# A nanobody against the helical face of L-dopachrome isomerase

This site on L-dopachrome isomerase, from a protostome, posed a problem of mixed chemistry. A binder had to cover small nonpolar side chains on a largely helical surface while accommodating the polar and charged groups among them. Every structure and outcome here was computed, with each mutation judged from a predicted complex rather than measured.

Target sequence: MPTLTINTNLPASSIPNDFLKTTANVVAASLGKPLSYVVVHISPGQLMSFGATDEPCAIANLYSIGCLSPKENKKHSAALFEHIEKVLGIKGNRMYINFIDLPATDVGYSGKTFAG

Starting nanobody: DVQLVESGGGLVQPGGSLRLSCAASGRTIDYQVTGWFRQAPGKAREFVVAIFLSITLKDAVSLEGRFTISRDNAKNTVYLQINSLRPEDTAVYYCASQRDVNVDYFSDESKYDYWGQGTLVTVSS

Predicted complex (target, then binder):
């Protein structure tokens, strides 16, 4: 169920061909969850600003059922910011990542929820 | 296309420390899953710890936190710091890397395609 969504004003041509696969591995490794559960979605070409400027920027949300404690989120932030700057060139001061812990009752999959 | 060379092994006394190095050439390995394995005399090779970017990948069965993996991207090198060495840590230590990265298989030696020749660590009794 881990889902990472990214909105960015970078053009689609700036997104490496392997971005979805490499980013999914980062998410899986950081959360300690199976790679097969990870969804990565990036929306390039978005009309956005950060600090009232339109230099490269992004908004990201990381959704997970658990594994988002305050201590763990420090690790996730470090890993994701390093990765995104290396592969997209977006500086750490031009992006926010929201960590969104969802109860199993609030995530649907295969016609059910993850709750018993 | 990746060559891995381990170094830093040797003879040490119990309670001592060693830092092993795994120098990579041919391509950068920061986006590779790079792992340390060891093989004690007469035993099967076993997983120690791996790294992907800055993320440590370890099994739930920890070696009591005595083994720490790190990397230096400028030198394209991965390190294994071994503290509080014990005679049972005597082994040949191997560095390995996955060709097709999948972090789910970080502890599965069959998923590692590039291997160094190993460096011997001997802990005297």
């Amino acid at each position: 169920m881990p889902t990472l969504t990214i909105n960015t004003n970078l053009p689609a041509s700036s997104i490496p061909n392997d971005f979805l696969k490499t980013t999914a591995n980062v998410v899986a490794a950081s959360l300690g969850k199976p790679l097969s559960y990870v969804v990565v979605h990036i929306s390039p070409g978005q009309l956005m600003s950060f600090g009232a400027t339109d230099e490269p920027c992004a908004i990201a949300n990381l959704y997970s059922i658990g594994c988002l404690s305050p201590k763990e989120n420090k690790k996730h932030s470090a890993a994701l910011f390093e990765h995104i700057e290396k592969v997209l060139g977006i500086k750490g001061n031009r992006m926010y990542i929201n960590f969104i812990d969802l109860p199993a009752t609030d995530v649907g999959y295969s016609g059910k929820t993850f709750a018993g | 296309d990746v060559q891995l060379v381990e170094s830093g092994g040797g003879l040490v006394q119990p309670g001592g420390s060693l830092r092993l190095s795994c120098a990579a050439s041919g391509r950068t390995i920061d986006y590779q899953v790079t792992g340390w394995f060891r093989q004690a005399p007469g035993k099967a090779r076993e997983f120690v710890v791996a790294i992907f970017l800055s993320i440590t990948l370890k099994d739930a069965v920890s070696l009591e936190g005595r083994f720490t993996i790190s990397r230096d991207n400028a030198k394209n090198t991965v390190y294994l710091q071994i503290n509080s060495l014990r005679p049972e840590d005597t082994a040949v230590y191997y560095c390995a890397s996955q060709r097709d990265v999948n972090v789910d298989y970080f502890s599965d030696e069959s998923k590692y395609d590039y291997w160094g020749q190993g460096t011997l660590v001997t802990v005297s009794s």

Numbering is sequential along each chain, with no antibody scheme applied. All mutations were in the binder, and each step was compared with the baseline, the best design up to that point.

## The CDR3 flank and the CDR2 contacts

Step 1 made Glu109Pro, at a CDR3 position with no steady target contact. Predicted binding was essentially flat, and the baseline stayed. Proline made no steady contact either.

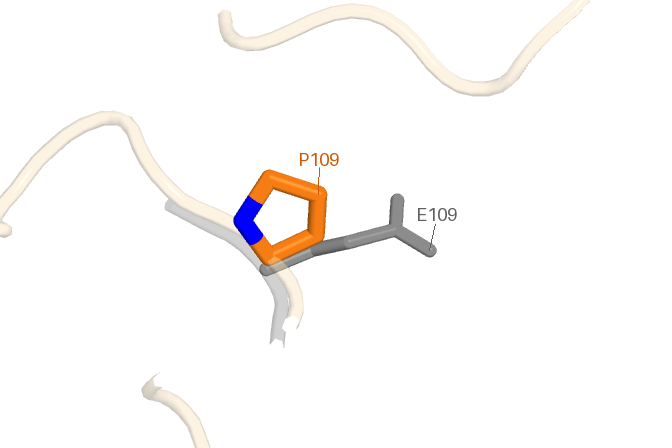
Glu109Pro, with no target residue near enough to draw; close-ups show the old side chain in gray, the new in orange and target residues in blue. Dashes in these pictures mark polar contacts in a single prediction; a bond that most other predictions lack is treated as absent in the text.

Step 2 paired Leu53Ile with Asn102Thr. Leu53 had grazed the target's Val26, His83 and Lys86, and Asn102 its Asn25 and Leu35. The pair was predicted to be unfavorable and was dropped. Ile53 settled against Val26, Thr102 remained marginal, and the binder's Tyr31 reached target Lys86. These contacts did not explain the decline.

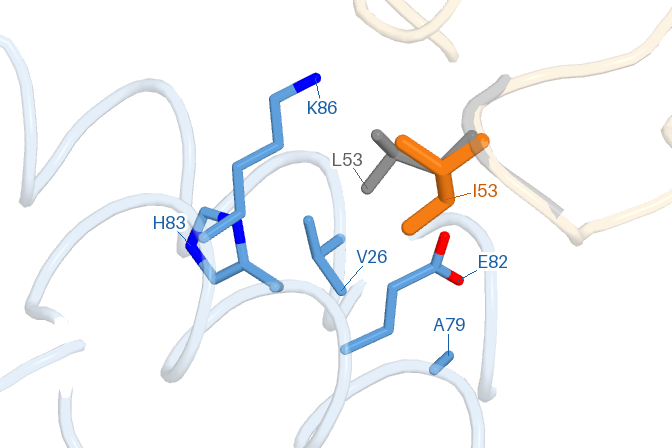
Leu53Ile beside target Val26, Glu82, His83 and Lys86.

Step 3 made Phe52Tyr, where the ring lay against target Asn25 and Val26. The computed verdict was an improved binder, which became the baseline. Tyrosine kept that packing and added a hydrogen bond to the backbone of target Thr22, while the binder's Ile55 gained contact with Val26. The hydroxyl probably anchored a ring that already fitted.

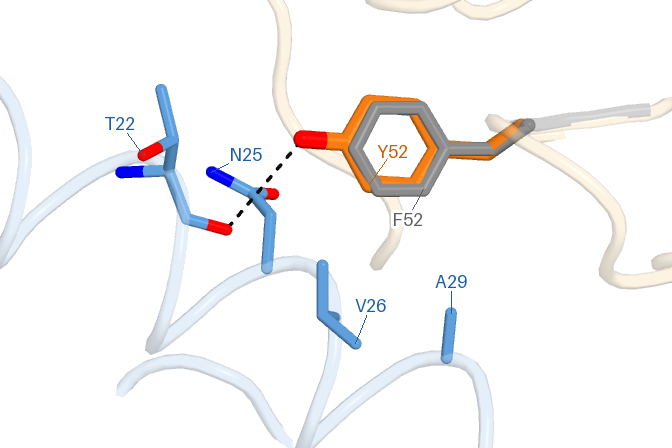
Phe52Tyr with target Thr22, Asn25, Val26 and Ala29.

Step 4 combined Val33Leu, Leu53Gly, Ser54Gly and Ile55Val. Val33 had no steady contact. In this baseline, Leu53 rested on target Glu82 and His83, Ser54 hydrogen-bonded to Glu82, and Ile55 covered Val26, Ala29, Ser30 and Ala79. The modelled hold loosened, and the set was discarded. The glycines only brushed the target, Val55 lost Val26 and Ala79, and the binder's Tyr31 lost His83. Trimming adjacent side chains probably left CDR2 too sparse and flexible.

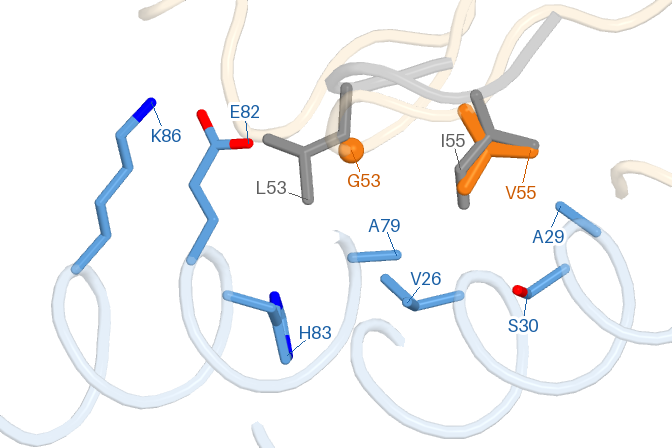
Ile55Val and Leu53Gly near target Val26, Ala29, Ser30, Ala79 and Glu82.

Step 5 made Ile55Phe and Asn102Asp, changing the residue over that same patch and the one skimming target Asn25 and Leu35. Predicted binding went down, so neither was kept. Asp102 packed on Leu35, but Phe55 lost Val26, and the binder's Tyr52 and Ser54 lost their hydrogen bonds. The larger ring may have displaced CDR2, although the added charge could also have mattered.

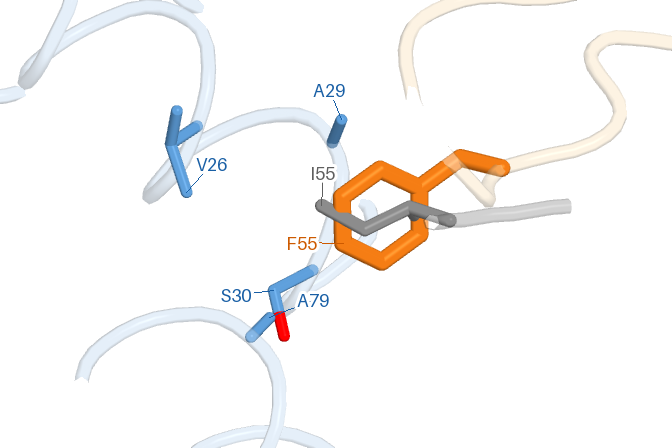
Ile55Phe over target Val26, Ala29, Ser30 and Ala79.

Step 6 made Thr56Ser, at a CDR2 position without steady target contact. No appreciable effect was predicted, and the baseline stood. Serine also stayed clear, suggesting that the missing methyl group had contributed little.

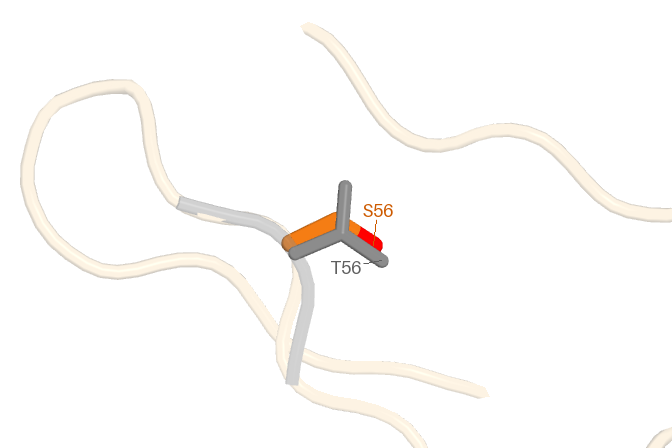
Thr56Ser, with no target residue close enough to draw.

## CDR2 and CDR3 around target Asn25 and Ala29

Step 7 combined Leu53Arg, Ile55Trp, Leu57Ala and Val103Tyr. Leu53 had touched target Glu82 and His83, Ile55 the patch around Ala29, and Leu57 Ala29 itself. Val103 had lain on Asn25, Ala28 and Ala29, its backbone hydrogen-bonded to Asn25. The computed verdict was a severely impaired binder, which was set aside. No reliable pose emerged. Large rings plausibly crowded this surface, but no single mutation could be blamed.

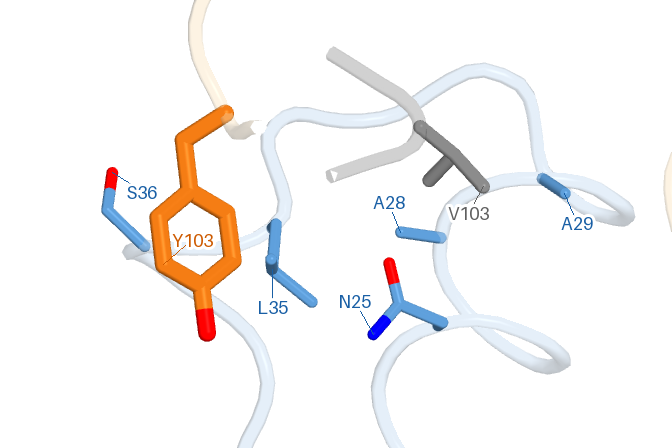
Val103Tyr laid onto the earlier pose, near target Asn25, Ala28 and Ala29.

Step 8 made Leu53Gly, Ile55Arg, Val101Arg and Asp104Glu. Positions 53 and 55 held the contacts just described, and Val101 had grazed target Lys21 and Asn25. Asp104 had packed on Pro34 and Leu35 and hydrogen-bonded to the Leu35 backbone. The predicted hold was far looser, and the baseline stayed. The variant could not be placed with confidence. Arginine on a largely nonpolar patch or near Lys21 may have been costly, as may the longer reach of glutamate.

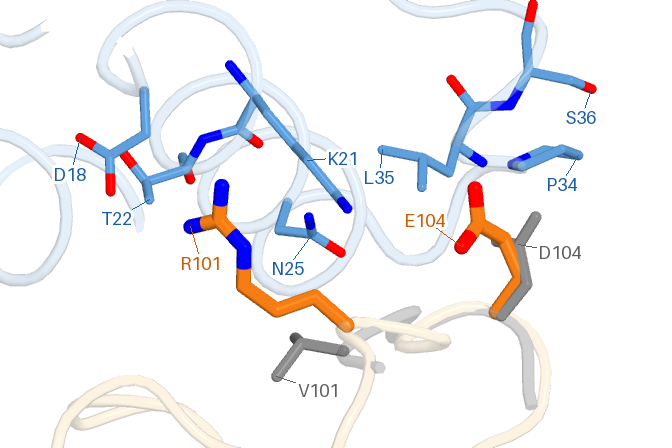
Asp104Glu and Val101Arg laid onto the earlier pose, near target Lys21, Asn25, Pro34 and Leu35.

Step 9 paired Thr28Ser, at a position without steady contact, with Leu53Ala, where leucine had rested on target Glu82 and His83. Predicted binding went up, and both entered the baseline. Ala53 only skimmed Val26, and the binder's Ser54 lost its bond to Glu82, but its Tyr31 gained packing on Lys86 and its Asn102 on Leu35. Alanine may have let the loops settle without the flexibility of glycine, though it was never tested alone.

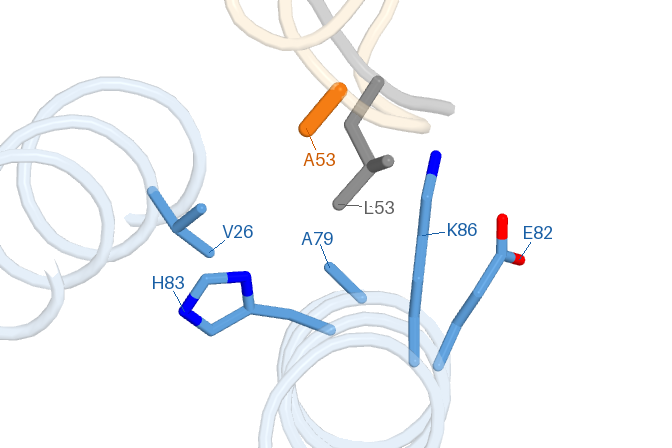
Leu53Ala beside target Val26, Glu82, His83 and Lys86.

Step 10 made Val103Asn and Asp104Trp, replacing the CDR3 residues that lay on target Asn25, Ala28 and Ala29 and on Pro34 and Leu35. The pair was predicted to be strongly unfavorable and was dropped. No dependable pose remained. A polar amide over alanines, or an indole in place of a short hydrogen-bonding residue, could have unseated the loop.

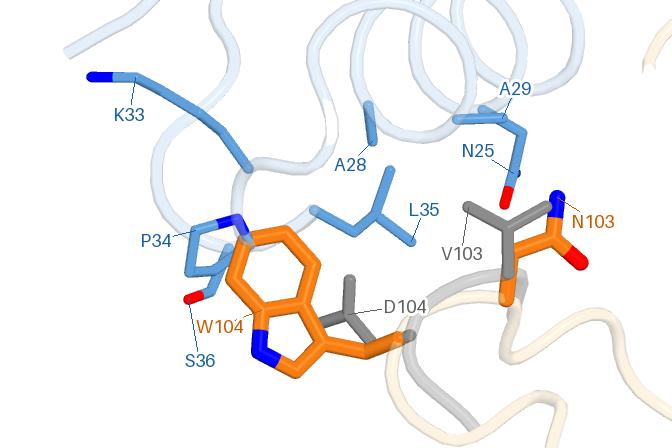
Asp104Trp and Val103Asn laid onto the earlier pose, near target Asn25, Ala29, Pro34 and Leu35.

Step 11 combined Tyr52Phe with Lys58Tyr. Tyr52 had bonded to the target's Thr22 backbone and packed on Asn25 and Val26, while Lys58 had no steady contact. The modelled verdict was a greatly impaired binder, so the baseline stood. Phe52 kept the packing without the bond, Tyr58 stayed clear, and the binder's Tyr31 lost Thr22. A new salt bridge from binder Arg71 to target Glu82 apparently did not compensate.

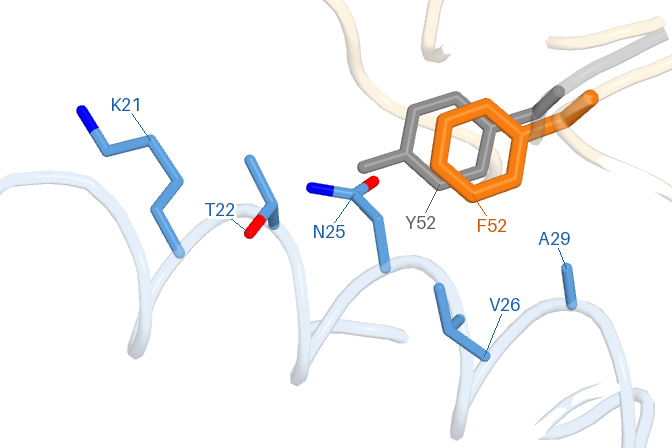
Tyr52Phe with target Thr22, Asn25 and Val26.

## CDR1 and the aromatic contacts

Step 12 combined Asp30Tyr, Asp100Glu, Asp104Thr and Phe106Tyr. Asp30 had formed a salt bridge with target Lys86, Asp104 had engaged Pro34 and Leu35, and the other positions had no steady contact. The predicted hold tightened, and the whole set joined the baseline. Tyr30 packed on Lys86 and hydrogen-bonded to Glu82, and binder Arg71 no longer sat near the like charge of Lys86. Thr104 kept Pro34 and the Leu35 backbone bond, while Glu100 and Tyr106 stayed clear. Tyrosine plausibly suited both lysine's hydrocarbon stem and the nearby carboxylate, but its share of the gain was not isolated.

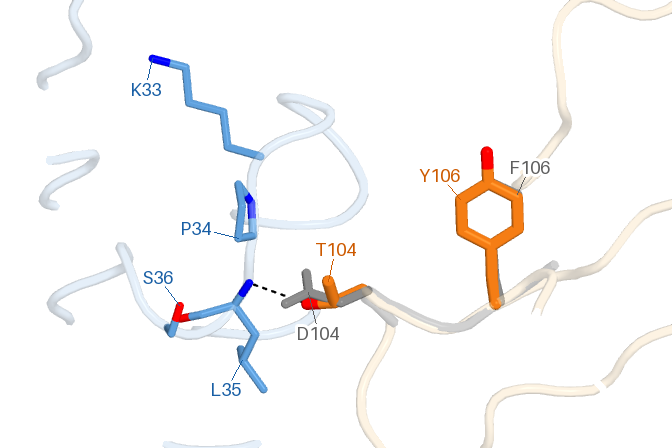
Asp104Thr and Phe106Tyr with target Lys33, Pro34, Leu35 and Ser36.

Step 13 paired Tyr31Pro with Tyr52Phe. Tyr31 had covered target Thr22, His83, Lys86 and Val87 and hydrogen-bonded to His83, and Tyr52 still bonded to Thr22. Predicted binding fell sharply, and the pair was discarded. The complex had no trustworthy pose, probably because both tyrosines' hydrogen bonds were removed and proline constrained CDR1.

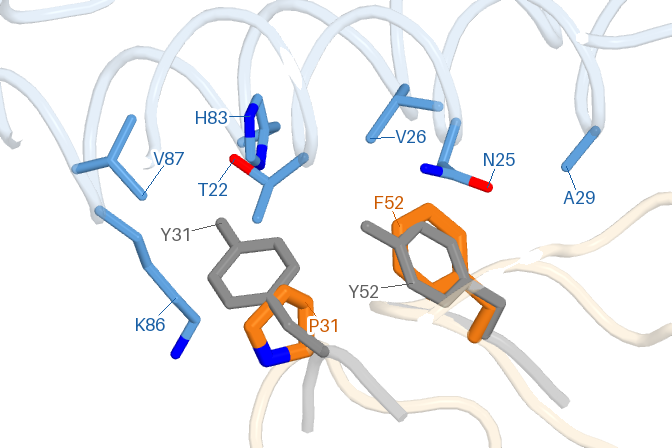
Tyr52Phe and Tyr31Pro near target Thr22, Val26, His83, Lys86 and Val87.

Step 14 made Tyr52Phe alone, removing the hydroxyl from the residue bonded to target Thr22. The mutation was predicted to be unfavorable, and Tyr52 stayed. Ring packing survived, but the bond vanished. The binder's Tyr31 lost target His83, and its Tyr30 moved from Glu82 to His83. Together with step 3, this suggested that the hydroxyl helped position the wider interface.

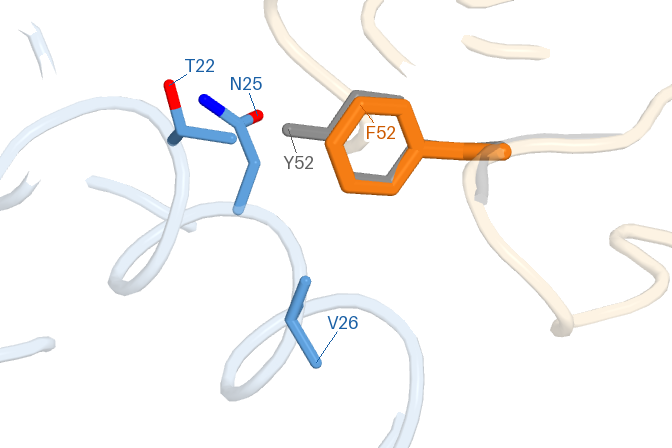
Tyr52Phe beside target Thr22, Asn25 and Val26.

Step 15 made Tyr31Asn, replacing the ring that spanned target Thr22, His83, Lys86 and Val87. The computed verdict was an impaired binder, and Tyr31 stayed. Asn31 touched only Thr22, while the binder's Tyr30 switched its hydrogen bond from Glu82 to His83. Asparagine was probably too short to span the patch.

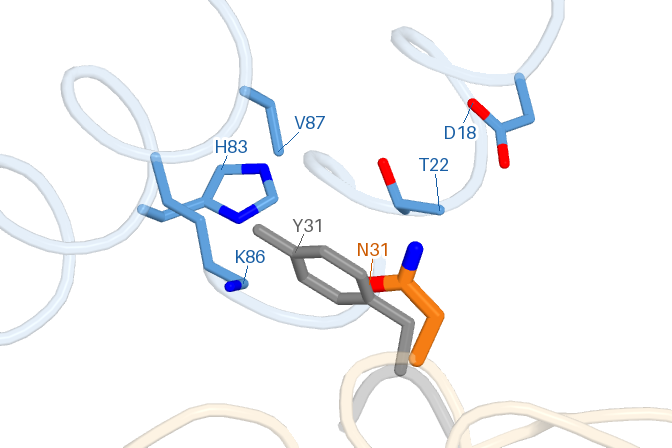
Tyr31Asn near target Thr22, His83, Lys86 and Val87.

## What the target wants from a binder

The best design came from step 12 and carried Thr28Ser, Asp30Tyr, Phe52Tyr, Leu53Ala, Asp100Glu, Asp104Thr and Phe106Tyr. It was predicted to bind far better than the start, with a confidently modelled interface.

Final nanobody: DVQLVESGGGLVQPGGSLRLSCAASGRSIYYQVTGWFRQAPGKAREFVVAIYASITLKDAVSLEGRFTISRDNAKNTVYLQINSLRPEDTAVYYCASQREVNVTYYSDESKYDYWGQGTLVTVSS

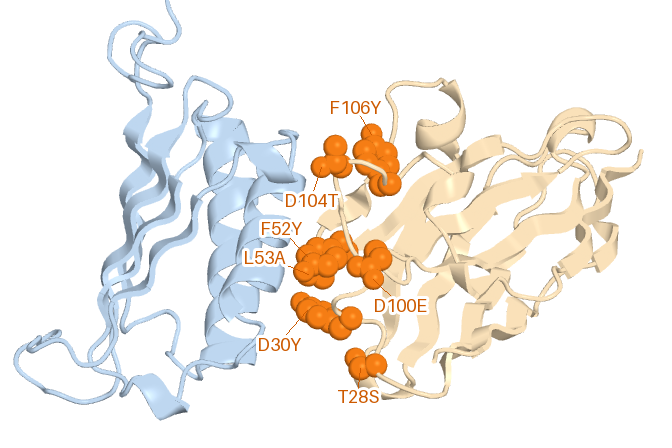
The whole final complex, with the target pale blue, the binder pale orange and side chains that differ from the start as orange spheres.

The predictions most clearly favored tyrosine at binder positions 52 and 31, both tested singly. Each combined ring packing with a hydrogen bond, Tyr52 to the target's Thr22 backbone and Tyr31 to His83.

The remaining preferences rested on combined mutations and were less certain. The predictions favored the binder's Tyr30 beside target Glu82 and Lys86, medium aliphatic residues (Ile55, Leu57 and Val103) around target Ala29, and alanine at 53. At 104, a short polar residue, threonine or aspartate, preserved the bond to the target's Leu35 backbone, with binder Asn102 packing alongside.

They disfavored losing the hydroxyl at 52 or the ring at 31, as well as combinations that put glycines into CDR2 or bulky or charged side chains at 55, 103 and 104.